Client: A methionine on a target helix sits in the middle of this site, with both binder helices against it. The target is an SIS domain-containing protein from Pseudomonadota.

Target sequence: YRNDASTFAIDKAAEALAATHRTRGRIEFYGVGNSGVVALDAQHKFFRLGVNTISYSDGHMQVMSATLLGPGDCVVVISNSGRTRDLMDACDIARRNGATTIVITATGSPLAAAGQLHLAADHPEGYDRYSPMVSRLLHLMIIDVLATTVALRIGGGRLQPLLREMKNNLRSKRYA

Starting minibinder, 76 residues: MIVKNSIELLKIKLKIIEKEGDLSPDLLDYVGDLVNRNLSRLKILIDEFGDDDDEEIEKKLKKRFKKYMKKAKKKN

Predicted complex (target, then binder):
């Protein structure tokens, strides 16, 4: 079933991300254009979970950063078309270096084949030409599901003190 | 197609959250914020591409989530 396949893919990606976090590995998010906005949003959501993370929206930075990744690290590559050369190169480099590669992209694209774990982000051909915002909304929803699943795998015992301390430190910025 | 996929993503998220039970207060707020964002995004997609059946499903999911949040906050 499609629903069962989607749950399995999300579960596997969340396991990889949680495992990376547990060993203090680096989690990086790559995307360009509108997908770069999604990559930045993803970094912010995972940052709040105490994850060692950064996002890159520039293709040269993505390739350079992927070169530095290795076993125990993870990259999430976000692309609507799955045909962006710099993203493909970064994904291939990260995978060759032993990092876990998760791709959020169209089924049947070159990027979907290049990544180890594929989270499908499909919409009918033609939507991209009329509404690039549509693919961004879908990607953001996938990222939010992924972030939720990872947060639950990290668990409240570890997260509650961190989230509480972050909240307290932000309130203490008021000096009156 | 995109609306149906988005509905399924949200159903998956709600199922995962409901299965965990006993979420700590600040984790519950984190997860709840993300669900609210996905509900807002789903509404946008339904307004653009959905139909009355999709709107009814969205309303049921929103109500299901609100009910879950009330129960979870009472436990904390």
């Amino acid at each position: 079933y499609r629903n069962d396949a989607s749950t399995f893919a999300i579960d596997k990606a969340a396991e990889a991300l949680a495992a990376t976090h547990r060993t203090r590995g680096r989690i990086e998010f790559y995307g360009v254009g509108n997908s770069g906005v999604v990559a930045l949003d993803a970094q912010h959501k995972f940052f709040r979970l105490g994850v060692n993370t950064i996002s890159y929206s520039d293709g040269h930075m993505q390739v350079m950063s992927a070169t530095l990744l290795g076993p125990g690290d993870c990259v999430v590559v976000i692309s609507n078309s799955g045909r962006t050369r710099d993203l493909m190169d970064a994904c291939d480099i990260a995978r060759r270096n032993g990092a876990t590669t998760i791709v959020i992209t169209a089924t049947g694209s070159p990027l979907a084949a290049a990544g180890q774990l594929h989270l499908a982000a499909d919409h009918p051909e033609g939507y991209d030409r009329y509404s690039p915002m549509v693919s961004r909304l879908l990607h953001l929803m996938i990222i939010d599901v992924l972030a939720t699943t990872v947060a639950l795998r990290i668990g409240g015992g570890r997260l509650q003190p961190l989230l509480r301390e972050m909240k307290n430190n932000l309130r203490s910025k008021r000096y009156a | 197609m995109i609306v149906k996929n988005s509905i399924e993503l949200l159903k998956i998220k709600l199922k995962i959250i409901e299965k965990e039970g006993d979420l700590s207060p600040d984790l519950l707020d984190y997860v709840g914020d993300l669900v609210n964002r996905n509900l807002s995004r789903l509404k946008i997609l339904i307004d653009e591409f959905g139909d009355d059946d999709d709107e009814e499903i969205e309303k049921k999911l929103k109500k299901r989530f609100k009910k879950y949040m009330k129960k979870a906050k009472k436990k904390n």

Consultant: All the structures and binding effects here are computed, and only experiments could confirm them.

Client: The first step is N38W. Binder N38, on helix 2, rests against that methionine, target M141, and hydrogen-bonds to its backbone. Does the binder become less sticky?

Consultant: Yes, far less sticky, by prediction. The model cannot place the tryptophan reliably, so its contacts are unknown. The ring is probably too bulky for this spot.

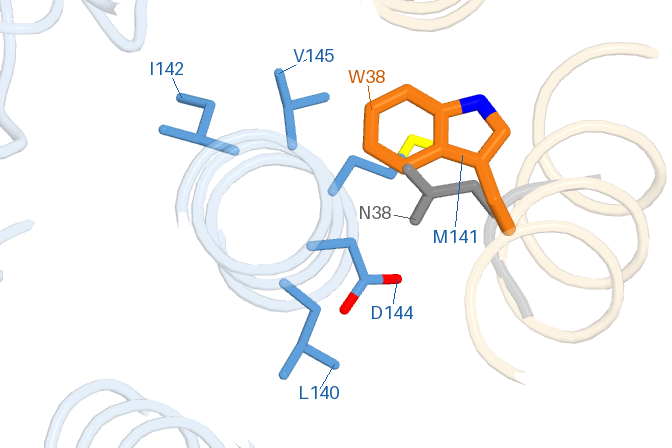
N38W is shown near target M141 and D144, with the old side chain gray, the new one orange and target residues blue. Here and below, any dashes link polar atoms that lie close in one sampled model; only those that persist from model to model count as bonds in the text.

Client: Binder R41, on helix 2, lies against target L137, L140 and M141 and forms a salt bridge with D144, close to the like charge of K45. Would R41K be a gain or a loss?

Consultant: A predicted loss. Lysine keeps the packing and the salt bridge, so charge alone seems insufficient. Arginine's longer reach and broad tip may fit better.

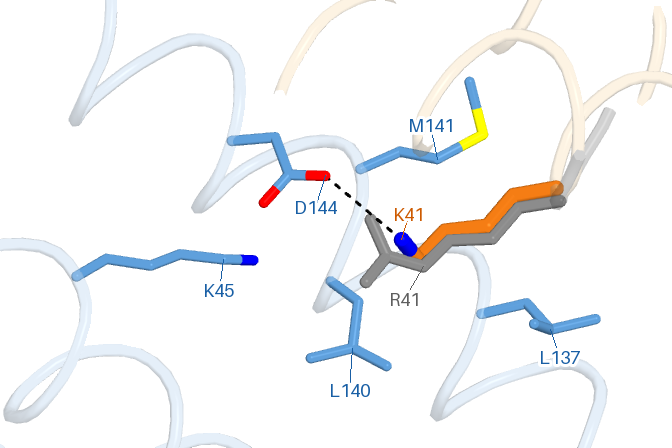
R41K is shown with target K45, L137, L140, M141 and D144.

Client: How would you describe the impact of N38L, replacing the asparagine that bonds to target M141's backbone?

Consultant: Strongly negative, most likely. Leucine still touches M141, but its side chain cannot hydrogen-bond, and its branched, oily end may crowd a place suited to a polar group.

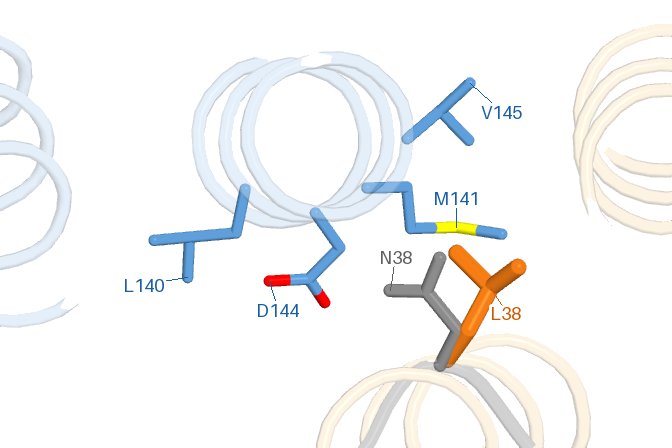
N38L is shown with target L140, M141, D144 and V145.

Client: R41F replaces the arginine paired with target D144. Does that make the binder less sticky?

Consultant: Yes, it is modelled as less sticky. Phenylalanine keeps the packing on target L137, L140 and M141 but has no salt bridge. Binder R37 pairs with D144 instead, and binder I12 loses target I10. Packing alone apparently cannot replace arginine either.

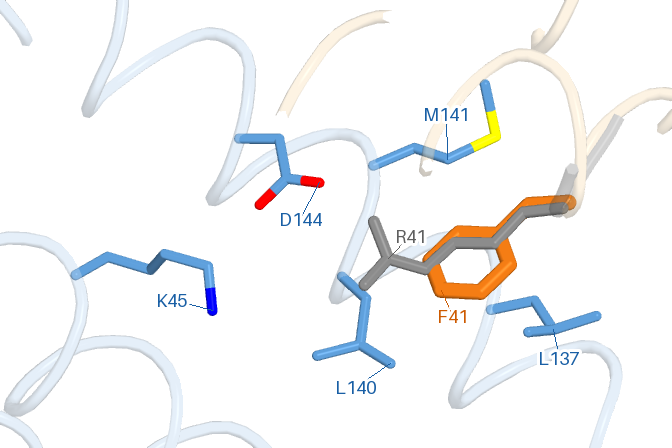
R41F is shown with target K45, L137, L140, M141 and D144.

Client: On helix 1, binder L9 nestles against target I142. Is L9Q a gain or a loss?

Consultant: A large computed loss. No dependable pose emerges for the glutamine. My inference is that a polar amide is poorly suited to this hydrophobic patch.

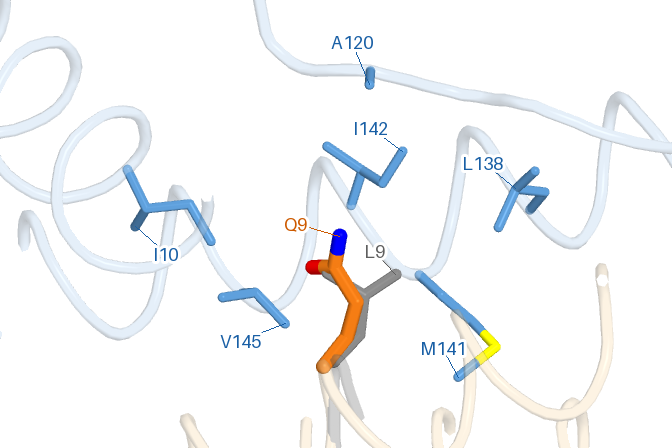
L9Q is shown with target I10, L138, M141, I142 and V145.

Client: Further along that helix, binder I17 touches target T148. What impact does I17L have?

Consultant: A strongly negative one is predicted. Leucine finds no lasting contact with the target. The residues are isomers, so branching may matter, though the lost contact hardly explains so large an effect.

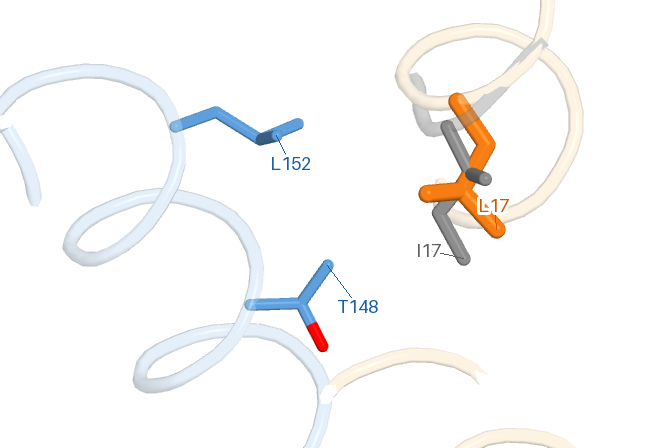
I17L is shown with target T148 and L152.

Client: Binder E8, on helix 1, touches and hydrogen-bonds to target N3. Is the E8T variant less sticky?

Consultant: Yes, less sticky in the model. Threonine still touches N3 but loses the bond, probably because it is too short. A new contact between binder I16 and target L152 does not make up for it.

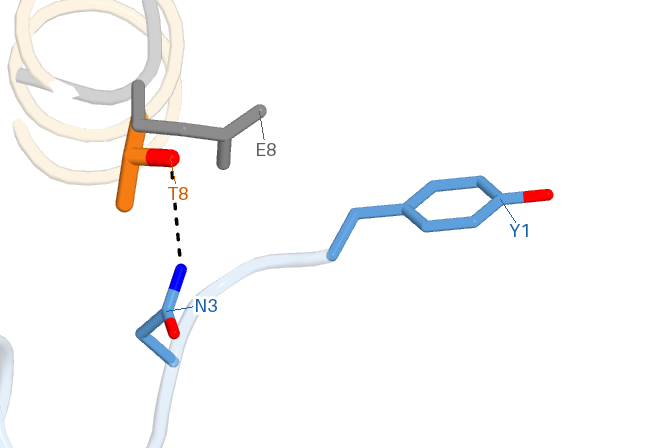
E8T is shown with target Y1 and N3.

Client: Binder L45, on helix 2, leans on target L137. Would L45A be a gain or a loss?

Consultant: A heavy loss, as predicted by the model. Alanine makes no consistent target contact, and likely leaves that hydrophobic surface poorly covered.

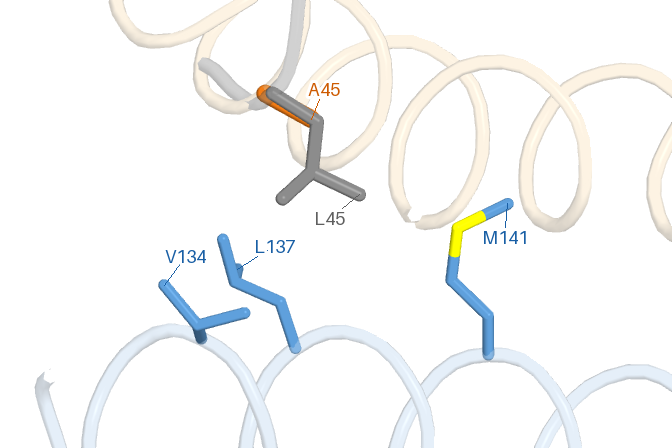
L45A is shown with target V134, L137 and M141.

Client: Binder M1, in the loop at the start of the chain, touches target P124. How would you describe the impact of M1F?

Consultant: Very negative, most likely. Phenylalanine spreads across target D122, H123 and P124, and binder L34 picks up target T148. But distant binder D26 loses its hydrogen bonds and packing with target Q160. The ring may shift the whole binder, so that a local addition costs contacts elsewhere.

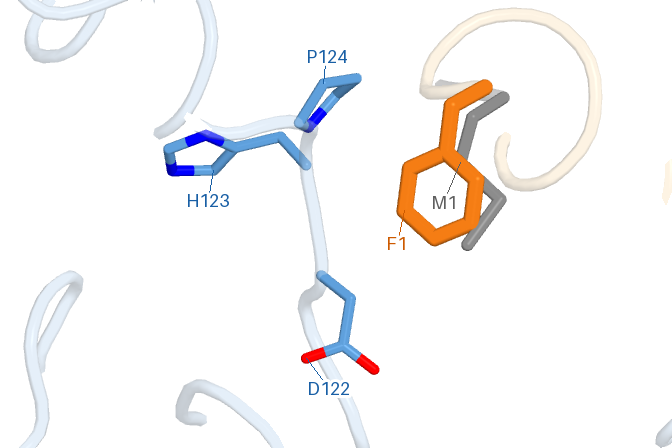
M1F is shown with target D122, H123 and P124.

Client: Binder N5, on helix 1, only grazes target D122. Does N5Q make the binder less sticky?

Consultant: No, it is predicted to become stickier, and this mutation enters the running best. Glutamine settles against target Y1 and L138. Its extra methylene plausibly supplies the reach that asparagine lacks.

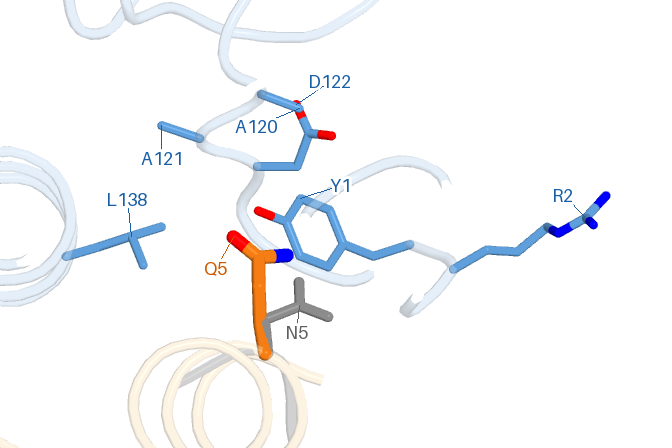
N5Q is shown with target Y1, A120, D122 and L138.

Client: With Q5 in place, the next step is L34N. Binder L34, on helix 2, sits against target K45, D144 and A147. Gain or loss?

Consultant: A modelled loss. Asparagine hydrogen-bonds to target T148 but gives up leucine's packing, and binder N38 loses its bond to target M141. Nonpolar bulk seems worth more here than a new polar link.

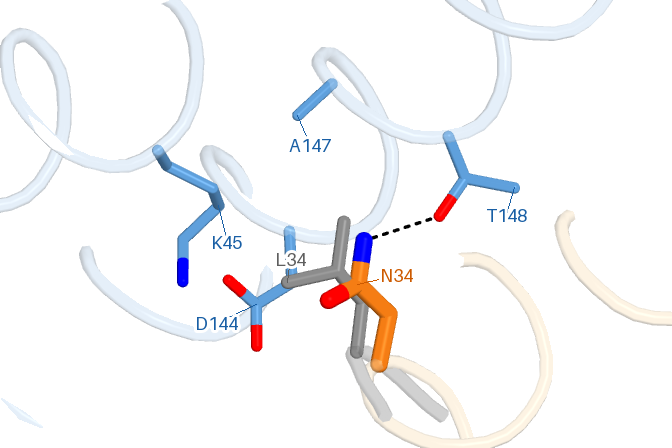
L34N is shown with target K45, D144, A147 and T148.

Client: What is the impact of N38A, which removes the amide bonded to target M141's backbone?

Consultant: Negative, the predictions say. Alanine merely brushes target M141 and D144. The setback is milder than with leucine or tryptophan, which suggests that losing the hydrogen bond costs something and adding bulk costs more.

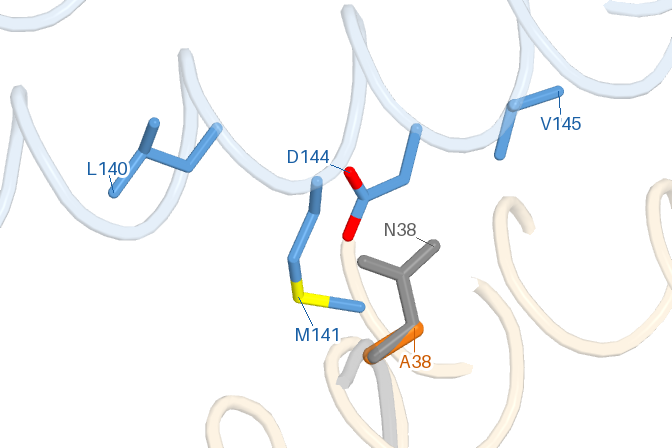
N38A is shown with target L140, M141, D144 and V145.

Client: L45Q replaces the binder leucine resting on target L137. Is that variant less sticky?

Consultant: Yes, it is expected to be. Glutamine only skims target V134, L137, L138 and M141. Among other shifts, binder I2 loses target L138, binder F49 loses target Y127, and binder N38 loses its hydrogen bond. Taken with alanine, this suggests the position needs both size and hydrophobicity.

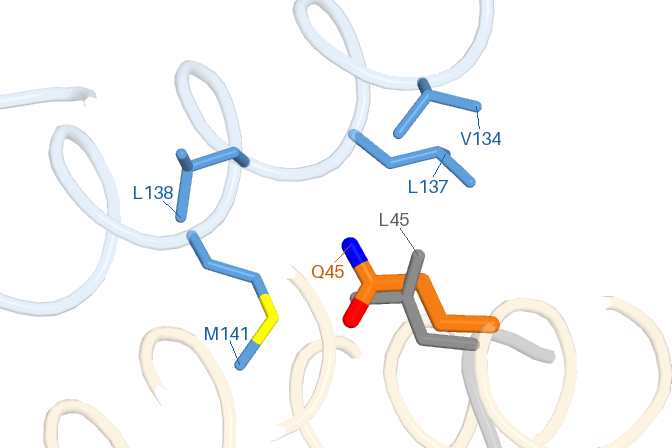
L45Q is shown with target V134, L137, L138 and M141.

Client: Back to binder L34, packed against target K45, D144 and A147. Would L34R be a gain or a loss?

Consultant: A large predicted loss. Arginine forms a salt bridge with D144 but brings a positive charge close to K45, and binder N38 again loses its bond to target M141. Repulsion probably adds to the cost of giving up leucine's packing.

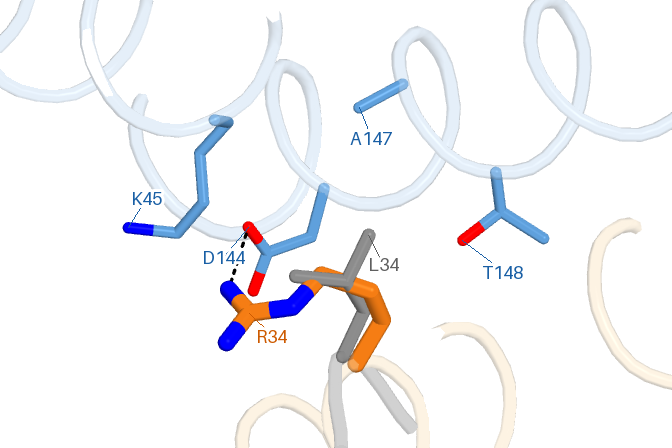
L34R is shown with target K45, D144, A147 and T148.

Client: N38S puts a hydroxyl in place of the amide that bonds to target M141. How would you describe its impact?

Consultant: Negligible, most likely, so the running best keeps N38. Serine hydrogen-bonds to target D144 instead, while binder E8 gains packing on target N3 and binder L27 on target L152. A compact polar residue seems to serve here with either partner.

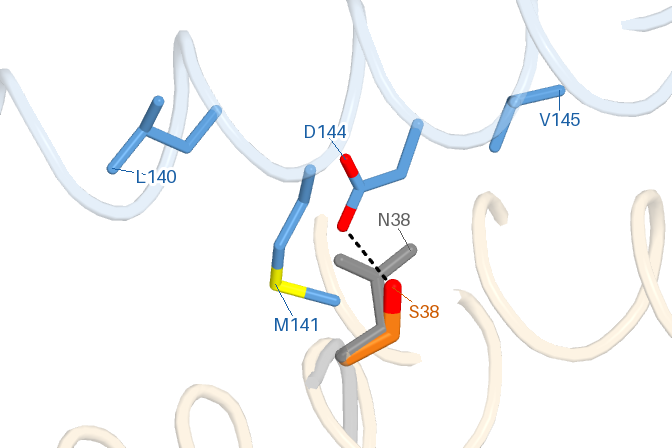
N38S is shown with target L140, M141, D144 and V145.

Client: Binder S6, on helix 1, lies against target M141. With S6A, does the binder become less sticky?

Consultant: No, the model makes it stickier, and A6 joins Q5 in the running best. Alanine keeps the M141 contact, and binder I16 now meets target T149. A methyl group probably suits the oily methionine better than a hydroxyl that must shed water.

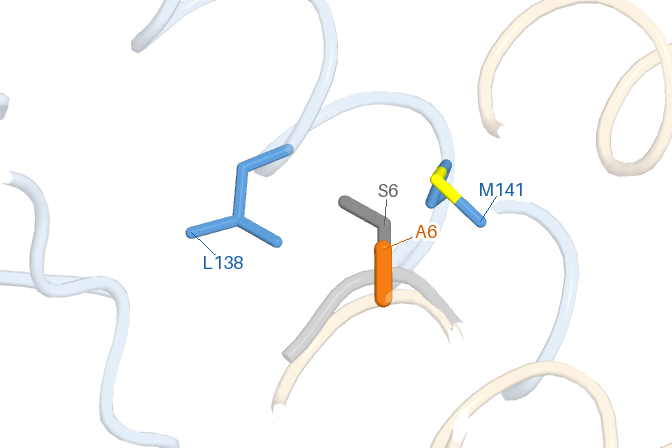
S6A is shown with target L138 and M141.

Client: In that design, binder K13 on helix 1 runs along target D144, V145 and T148. Is K13H a gain or a loss?

Consultant: A computed gain, and the mutation is kept. Histidine holds the same contacts and adds a hydrogen bond to T148. Elsewhere, binder E8 bonds to target N3, binder R41 bonds to target L140's backbone, and binder L9 reaches target M141. Binder I2 and I16 lose target P124 and T149, respectively. The compact ring may help both helices seat well.

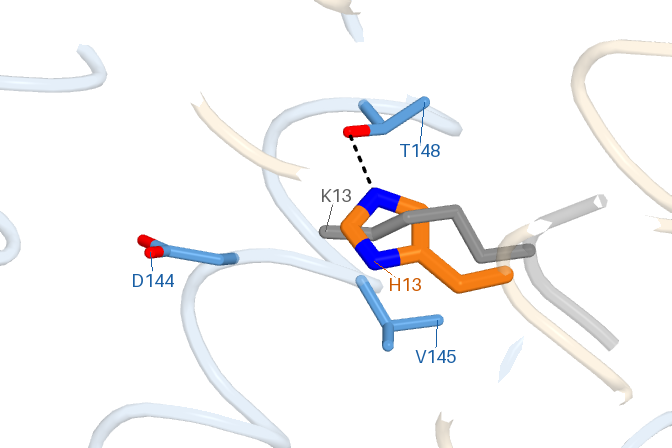
K13H is shown with target D144, V145 and T148.

Client: Which design comes out best overall?

Consultant: The one carrying N5Q, S6A and K13H. It is predicted to bind far better than the start, with a confidently modelled interface in which binder Q5 also hydrogen-bonds to the backbones of target A120 and D122.

Its sequence: MIVKQAIELLKIHLKIIEKEGDLSPDLLDYVGDLVNRNLSRLKILIDEFGDDDDEEIEKKLKKRFKKYMKKAKKKN

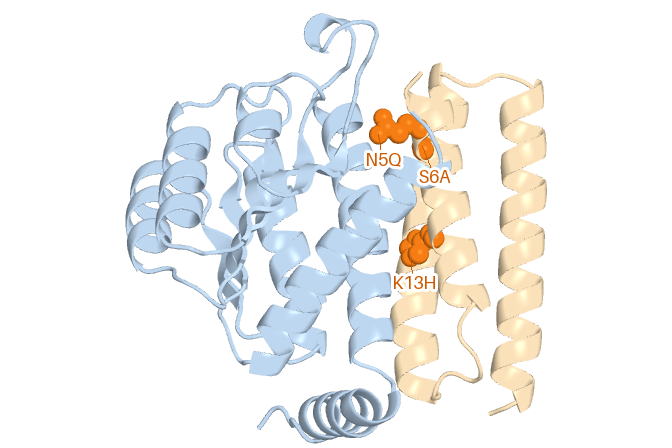
The whole final complex is shown with the target pale blue, the binder pale orange and the side chains that differ from the start as orange spheres.

Client: So what does this target want from a binder?

Consultant: The predictions favor well-fitted hydrophobic cover over target L137, M141 and I142, from the binder's small A6 and its leucines at 9 and 45. Nearby, they favor leucine at binder position 34 and isoleucine over leucine at 17, although I17 has no steady target contact in the final model.

They also favor polar binder residues with the right reach: glutamine at 5, glutamate at 8, histidine at 13, asparagine or serine at 38, and arginine at 41 facing target D144. Binder D26, against target Q160, R164 and K167, and binder Y30, against target K45, R48 and L49, also carry the modelled interface, but no mutation tests them.

The predictions argue against bulky or nonpolar residues at binder position 38, phenylalanine at 1, polar replacements for the leucines at 9, 34 and 45, and shorter side chains at 8, 41 or 45. An added hydrogen bond or salt bridge looks most useful when the existing packing survives.